# A helical minibinder against a YopX domain protein

Target, a YopX protein domain-containing protein from *Weissella ceti* (possibly a single domain of it): MTKRDIKFRLWDGRRLRPWEEISMFHMYCFDADMTKKNDVWEQYTGTDDKNGIGIYENDILRQDILGRGYYYYVVEWYRGCFFLSRVGFSSRKAMFLEYEEDYNTEFEVIGNIHENKELLEV

Starting binder, 88 residues: SLREMMKAFLKGELNAKEKKELEKRVRKAIRTIVWMIEVLEADSSSSESELEEDKKLLAAAKAAYNALKGGKPSAHDLVKEFYDALRN

Structure prediction before any mutation:
């Protein structure tokens, strides 16, 4: 794919709203009452996990390390790129969207930082 | 799964198409192991013994891959070394 699909989801402080729920009407009639202080807009990375689930900014991913256990990451937007930030560590690893062919076959979306904070307590 | 395919290979149960698929999956495992090593190297709290074990695993995976890719008679022994290393 030579172009990344551009879509978002919205955390409104209570639930995630998928792109399909966010209408052109919301975009044209955008005002302060419809966009609350706690609204967080999250980008689709352009990559799906091994189960076909779209990977978004602030998702929590689990990586199977060849059947020997799991690593856990948060998807972050940093310096113009998406990174996988390892839970409990300071390390970051860039997502290589250009090499998507089998890039995410060992990654699985298991939650997000809003609804699954307990997953960050490794 | 990679482990199951390697086991079948070692028993002589893979056809030519399945051997090619095994080669591809070993190449993918190499990328995963490199990823694991890079993550551990970026974290100052990582165990030296854990990192050394992963480097040994990488060497075994690369040897198996090169033997599979080249159709070499050593492929059986090298895949066995990788299979054994991956189990532990």
């Amino acid at each position: 794919m030579t172009k990344r699909d551009i879509k978002f989801r919205l955390w409104d402080g209570r639930r995630l709203r998928p792109w399909e729920e966010i209408s052109m009407f919301h975009m044209y009639c955008f005002d302060a009452d419809m966009t609350k202080k706690n609204d967080v807009w999250e980008q689709y990375t352009g990559t799906d996990d091994k189960n076909g689930i779209g990977i978004y900014e602030n998702d929590i991913l689990r990586q199977d390390i060849l059947g020997r256990g799991y690593y856990y990451y948060v998807v972050e937007w940093y310096r113009g790129c998406f990174f996988l930030s390892r839970v409990g560590f300071s390390s970051r690893k860039a997502m290589f969207l250009e090499y998507e062919e089998d890039y995410n076959t060992e990654f699985e979306v298991i939650g997000n930082i809003h609804e699954n904070k307990e997953l960050l307590e490794v | 799964s990679l482990r199951e395919m390697m086991k079948a290979f070692l028993k002589g149960e893979l056809n030519a198409k399945e051997k090619k698929e095994l080669e591809k999956r070993v190449r993918k495992a190499i990328r995963t192991i490199v990823w694991m090593i890079e993550v551990l190297e970026a974290d100052s709290s990582s165990s030296e013994s854990e990192l050394e074990e992963d480097k040994k695993l990488l060497a075994a995976a690369k040897a198996a891959y090169n033997a599979l890719k080249g159709g070499k008679p050593s492929a059986h022994d090298l895949v066995k070394e990788f299979y054994d290393a991956l189990r532990n």

The site is a patch of target strands and loops, with a helical stretch at one edge. The target's Ile65, Leu66, Tyr71, Tyr73, Leu84 and Phe107 offer nonpolar surface, bordered by the charged Arg68, Arg86, Lys93, Asp102 and Glu106. The binder lays its second helix across this patch, with a further contact from its third.

All structures here are computed, so every effect on binding is a prediction and not a measurement. Each variant is made from the running best, initially the starting binder, and compared with it.

## The middle and far end of helix 2

The first variant combines W35H and V39D. Binder Trp35 hydrogen-bonds to the target's Tyr73 and lies against Leu84, Lys93, Tyr103 and Phe107, while Val39 only grazes Tyr73, Arg86 and Ser91. Predicted binding is weaker, and the pair is dropped. The variant has no reliable docked position. Shrinking the large ring or placing a charge beside aromatic surface could each be responsible.

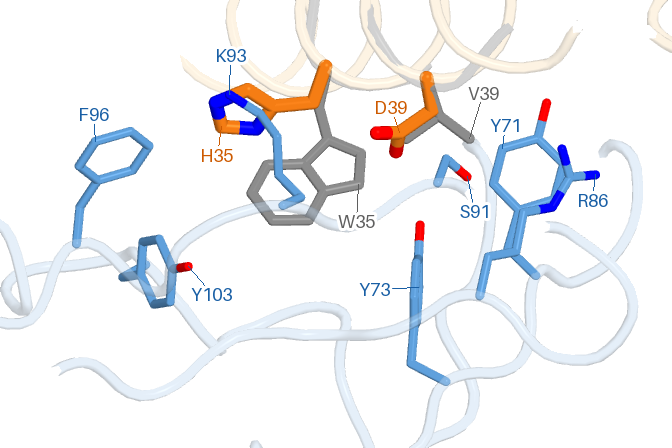
W35H and V39D, laid onto the earlier pose near Tyr73, Arg86 and Lys93, with old side chains gray, new ones orange and target residues blue. Throughout, dashed lines are the polar contacts of just the one model drawn; the text follows the consensus of the predictions, so the two can differ.

D43E lengthens binder Asp43, which rests against the target's Phe89. Predicted binding is improved, and this becomes the running best. Glu43 keeps that contact, forms a salt bridge with target Arg86 and hydrogen-bonds to Ser91. The extra methylene probably brings the carboxylate within reach of both.

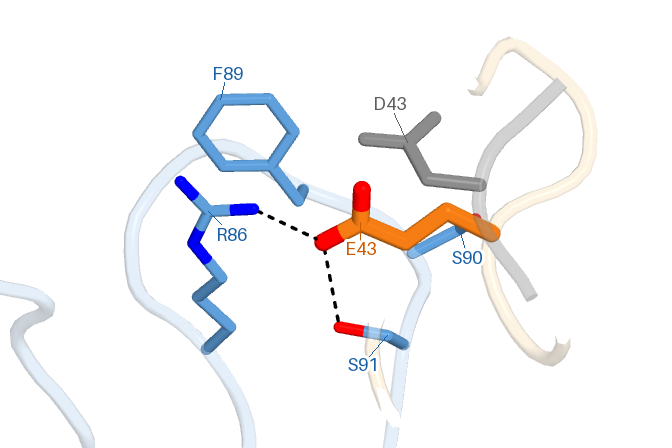
D43E beside target Arg86, Phe89 and Ser91.

Next, K28F is paired with E43S, which replaces that glutamate. Binder Lys28 touches the target's Asp102 and hydrogen-bonds to Thr105. Predicted binding is reduced, so neither is kept. Phe28 retains only Asp102, and Ser43 merely brushes Phe89, although binder Val39 gains contact with target Tyr71 and Arg86. Losing the salt bridge is a plausible cause, but both positions give up polar interactions.

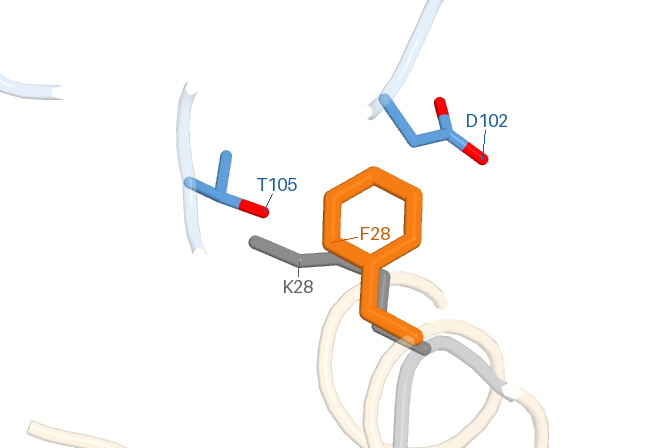
K28F beside target Asp102 and Thr105.

## The chain ends and the rim of the site

R3P changes binder Arg3, a helix 1 residue with no lasting hold on the target. It is predicted to be tolerated, but brings no gain and is not adopted. Pro3 also stays clear, while binder Thr32 loses some packing with target Glu106. Proline probably costs little this close to the start of a helix.

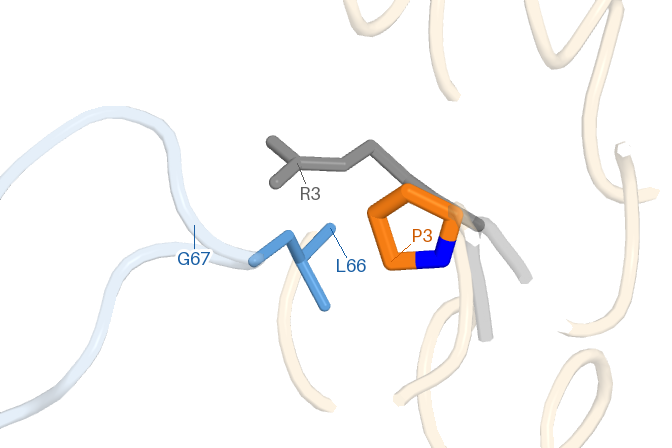
R3P, with target Leu66 and Gly67.

E43L puts a hydrocarbon in place of the binder glutamate that engages target Arg86, Phe89 and Ser91. It is predicted to be severely damaging and is discarded. No convincing complex emerges. Leucine can form neither the salt bridge nor the hydrogen bond, which suggests that greasy contact with Phe89 is not enough.

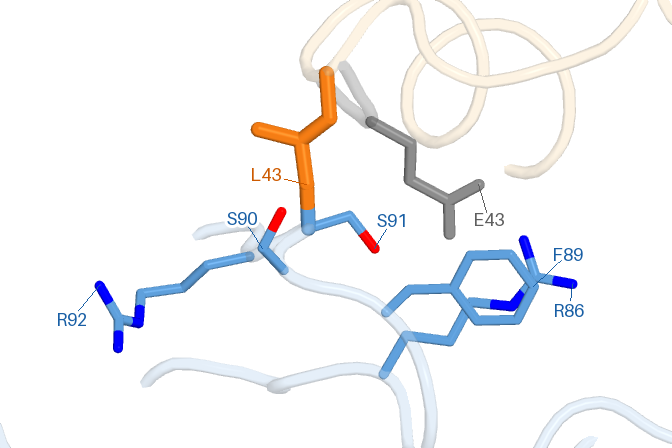
E43L near target Arg86, Phe89 and Ser91.

N88D adds a charge at the binder's last residue, Asn88, which just skims the target's Arg68. Predicted binding is unchanged, and the running best stands. Asp88 makes the same glancing contact, perhaps too loose for the opposite charges to matter.

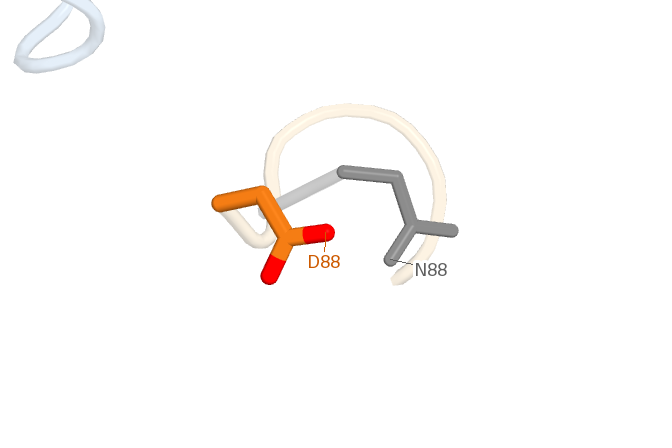
N88D, with the old binder laid onto the new pose and no target residue close enough to draw.

K28Q removes the charge from binder Lys28, the partner of target Asp102 and Thr105. The substitution is predicted to be tolerated, though with no advantage it is left behind. Gln28 gives up Thr105 and hydrogen-bonds to Asp102, so one polar contact apparently stands in for another.

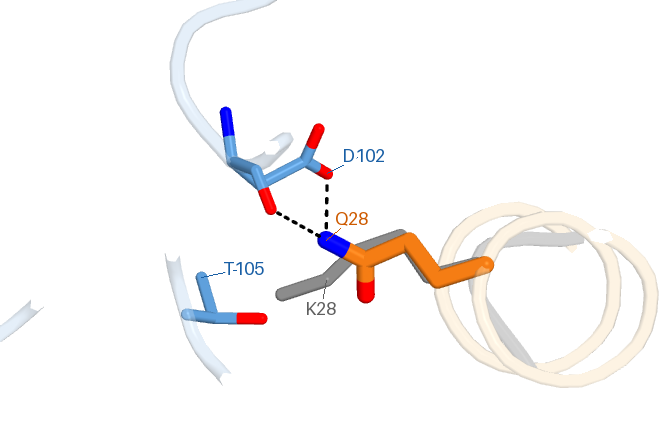
K28Q beside target Asp102 and Thr105.

## Around the target's Leu66 and Ser91 loops

L86E alters binder Leu86 in helix 3, which leans on the target's Leu66 and Arg68. Predicted binding is much weaker, and leucine stays. The variant cannot be placed on the target with confidence. Although glutamate might seem a match for Arg68, the position probably needs to cover Leu66 with nonpolar surface.

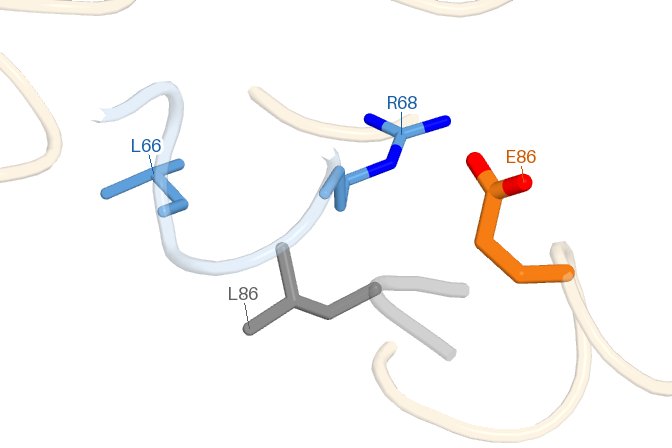
L86E, laid onto the earlier pose, near target Leu66 and Arg68.

A42Q extends binder Ala42, which touches the target's Ser91. This is predicted to be advantageous and joins the running best. Gln42 keeps Ser91 and hydrogen-bonds to the backbone of target Arg92, something a methyl group cannot do. That bond seems to outweigh the loss of the one between binder Lys28 and target Thr105.

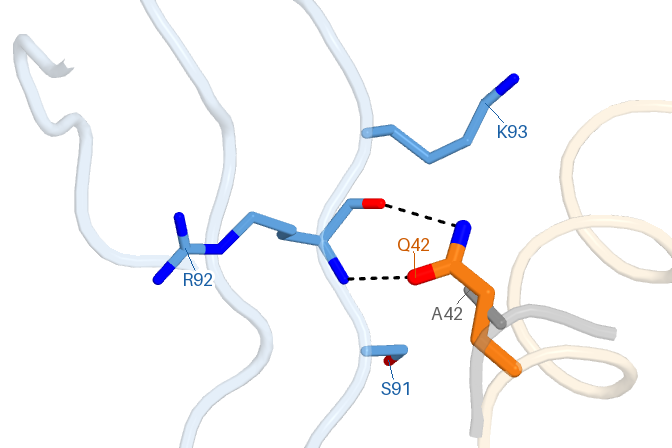
A42Q beside target Ser91, Arg92 and Lys93.

A29Q makes the same exchange at binder Ala29, which sits against the target's Leu66. Predicted binding is sharply reduced, and the variant is set aside. Gln29 still touches Leu66, but contacts shift elsewhere. Binder Trp35 loses target Tyr103 and a hydrogen bond to Gln63, and binder Leu86 leaves Arg68. Gains, including a salt bridge from binder Asp54 to Arg68, do not compensate. The larger polar side chain may disturb a close fit.

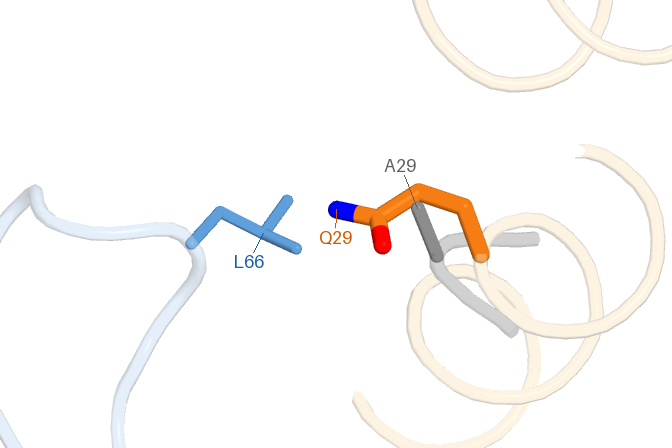
A29Q against target Leu66.

## Along the face of helix 2

L40F and S44E arrive together. Binder Leu40 lightly touches the target's Tyr71 and Arg86, and Ser44 brushes Ser90. The pair is predicted to be highly damaging and is not retained. Neither new side chain holds a contact. Farther away, binder Lys28, Arg31 and Thr32 lose interactions with target Asp102, Glu100 and Glu106, respectively. The helix may sit differently, but neither substitution can be singled out.

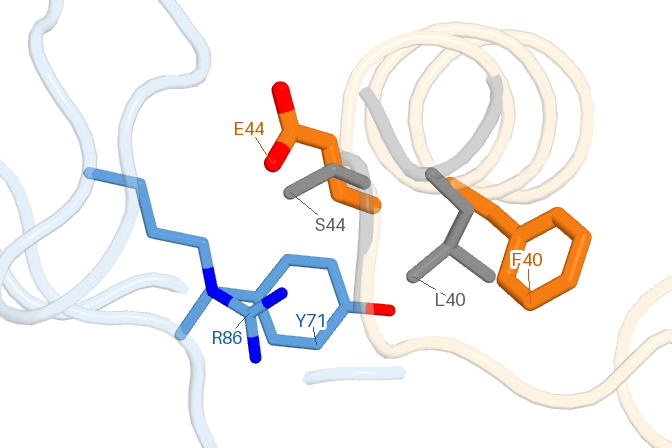
L40F and S44E, with target Tyr71 and Arg86.

V39L enlarges binder Val39, which in the running best contacts the target's Lys93. Predicted binding is stronger, and the substitution is carried forward. Leu39 reaches target Tyr71, Tyr73, Ser91 and Arg92 as well as Lys93. It appears to fill space beside the aromatic rings that valine leaves open.

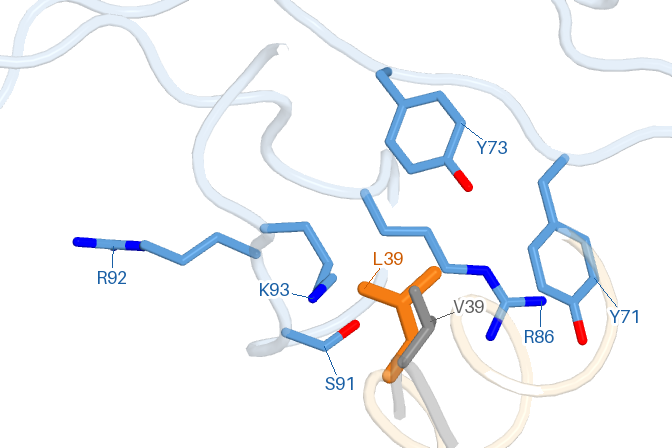
V39L among target Tyr71, Tyr73, Ser91, Arg92 and Lys93.

The next variant combines F9Y and M36V. Binder Phe9 makes no persistent target contact, while Met36 rests on the target's Ile65 and Tyr71. Predicted binding is improved, and both enter the running best. Tyr9 remains off the interface, Val36 keeps the same partners, and binder Trp35 loses target Tyr103. These contacts do not explain the gain, and the credit cannot be divided.

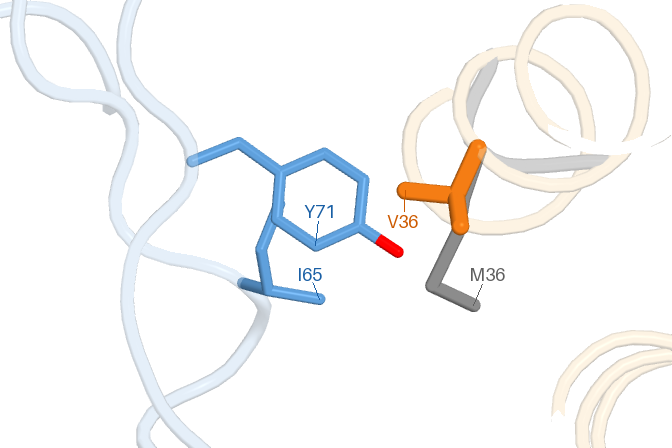
M36V against target Ile65 and Tyr71.

S44P replaces binder Ser44, which by now has no regular partner on the target. Predicted binding is unchanged, so serine remains. Pro44 only grazes target Ser90. The position lies past the main contacts, which may be why it accepts a rigid residue.

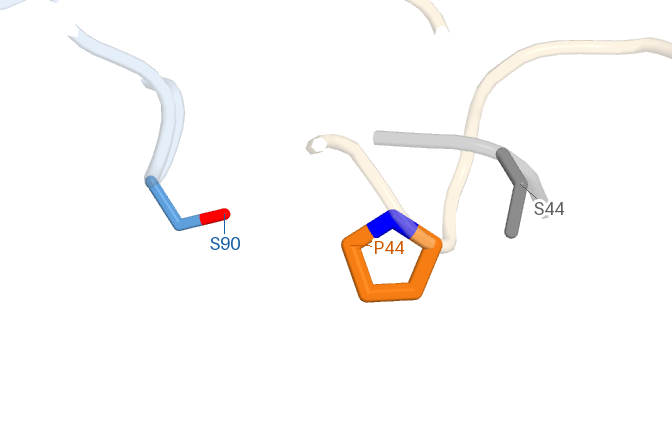
S44P near target Ser90.

E43R reverses the charge of binder Glu43, still engaged with target Arg86, Phe89 and Ser91. Predicted binding is far weaker, and glutamate is retained. The model finds no dependable binding arrangement. An arginine would face the like charge of Arg86, so repulsion probably adds to the loss of the salt bridge.

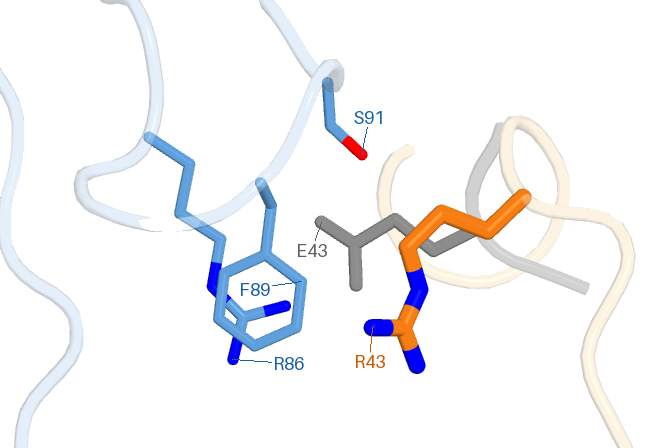
E43R near target Arg86, Phe89 and Ser91.

T32I removes the hydroxyl of binder Thr32, which touches the target's Leu66 and hydrogen-bonds to Glu106. It is predicted to be tolerated but does not displace the running best. Ile32 keeps both neighbors and adds target Ile65, while binder Arg31 forms a salt bridge with Glu106. These gains may offset the lost hydrogen bond.

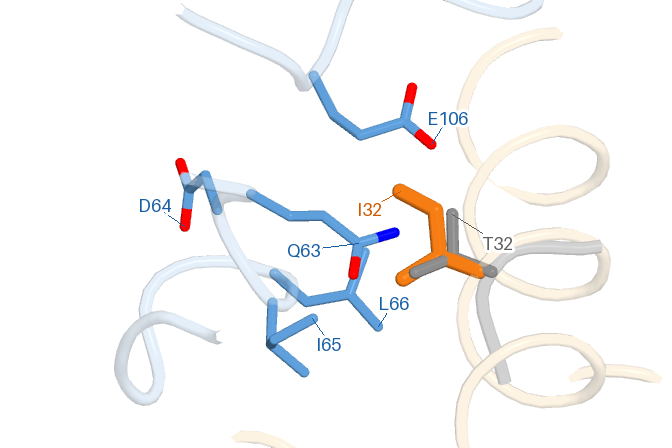
T32I beside target Ile65, Leu66 and Glu106.

## What the target wants

The best design carries F9Y, M36V, V39L, A42Q and D43E. Its modeled interface is confident, and its predicted binding is much stronger than that of the starting binder.

Final sequence: SLREMMKAYLKGELNAKEKKELEKRVRKAIRTIVWVIELLEQESSSSESELEEDKKLLAAAKAAYNALKGGKPSAHDLVKEFYDALRN

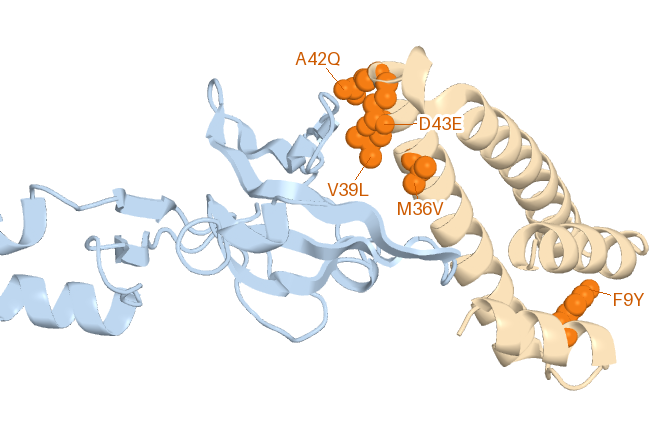
The final complex, with the target pale blue, the binder pale orange and side chains that differ from the start as orange spheres.

The predictions favor a nonpolar center on binder helix 2. Trp35 lies against target Leu84, Lys93 and Phe107, Val36 covers Ile65 and Tyr71, and Leu39 fills in beside Tyr71 and Tyr73, although only Leu39 was tested alone. Around target Leu66, they favor a small binder residue at 29 and a hydrophobic one at 86.

At the rim, the predictions favor polar side chains long enough to reach a partner: binder Gln42 for the backbone of target Arg92, and above all Glu43 for Arg86 and Ser91. Binder position 28 accepts lysine or glutamine, and position 32 threonine or isoleucine. The changes to avoid are a hydrophobic or positive residue at 43, an acid at 86 and a bulky polar residue at 29, along with the pairs W35H/V39D, K28F/E43S and L40F/S44E.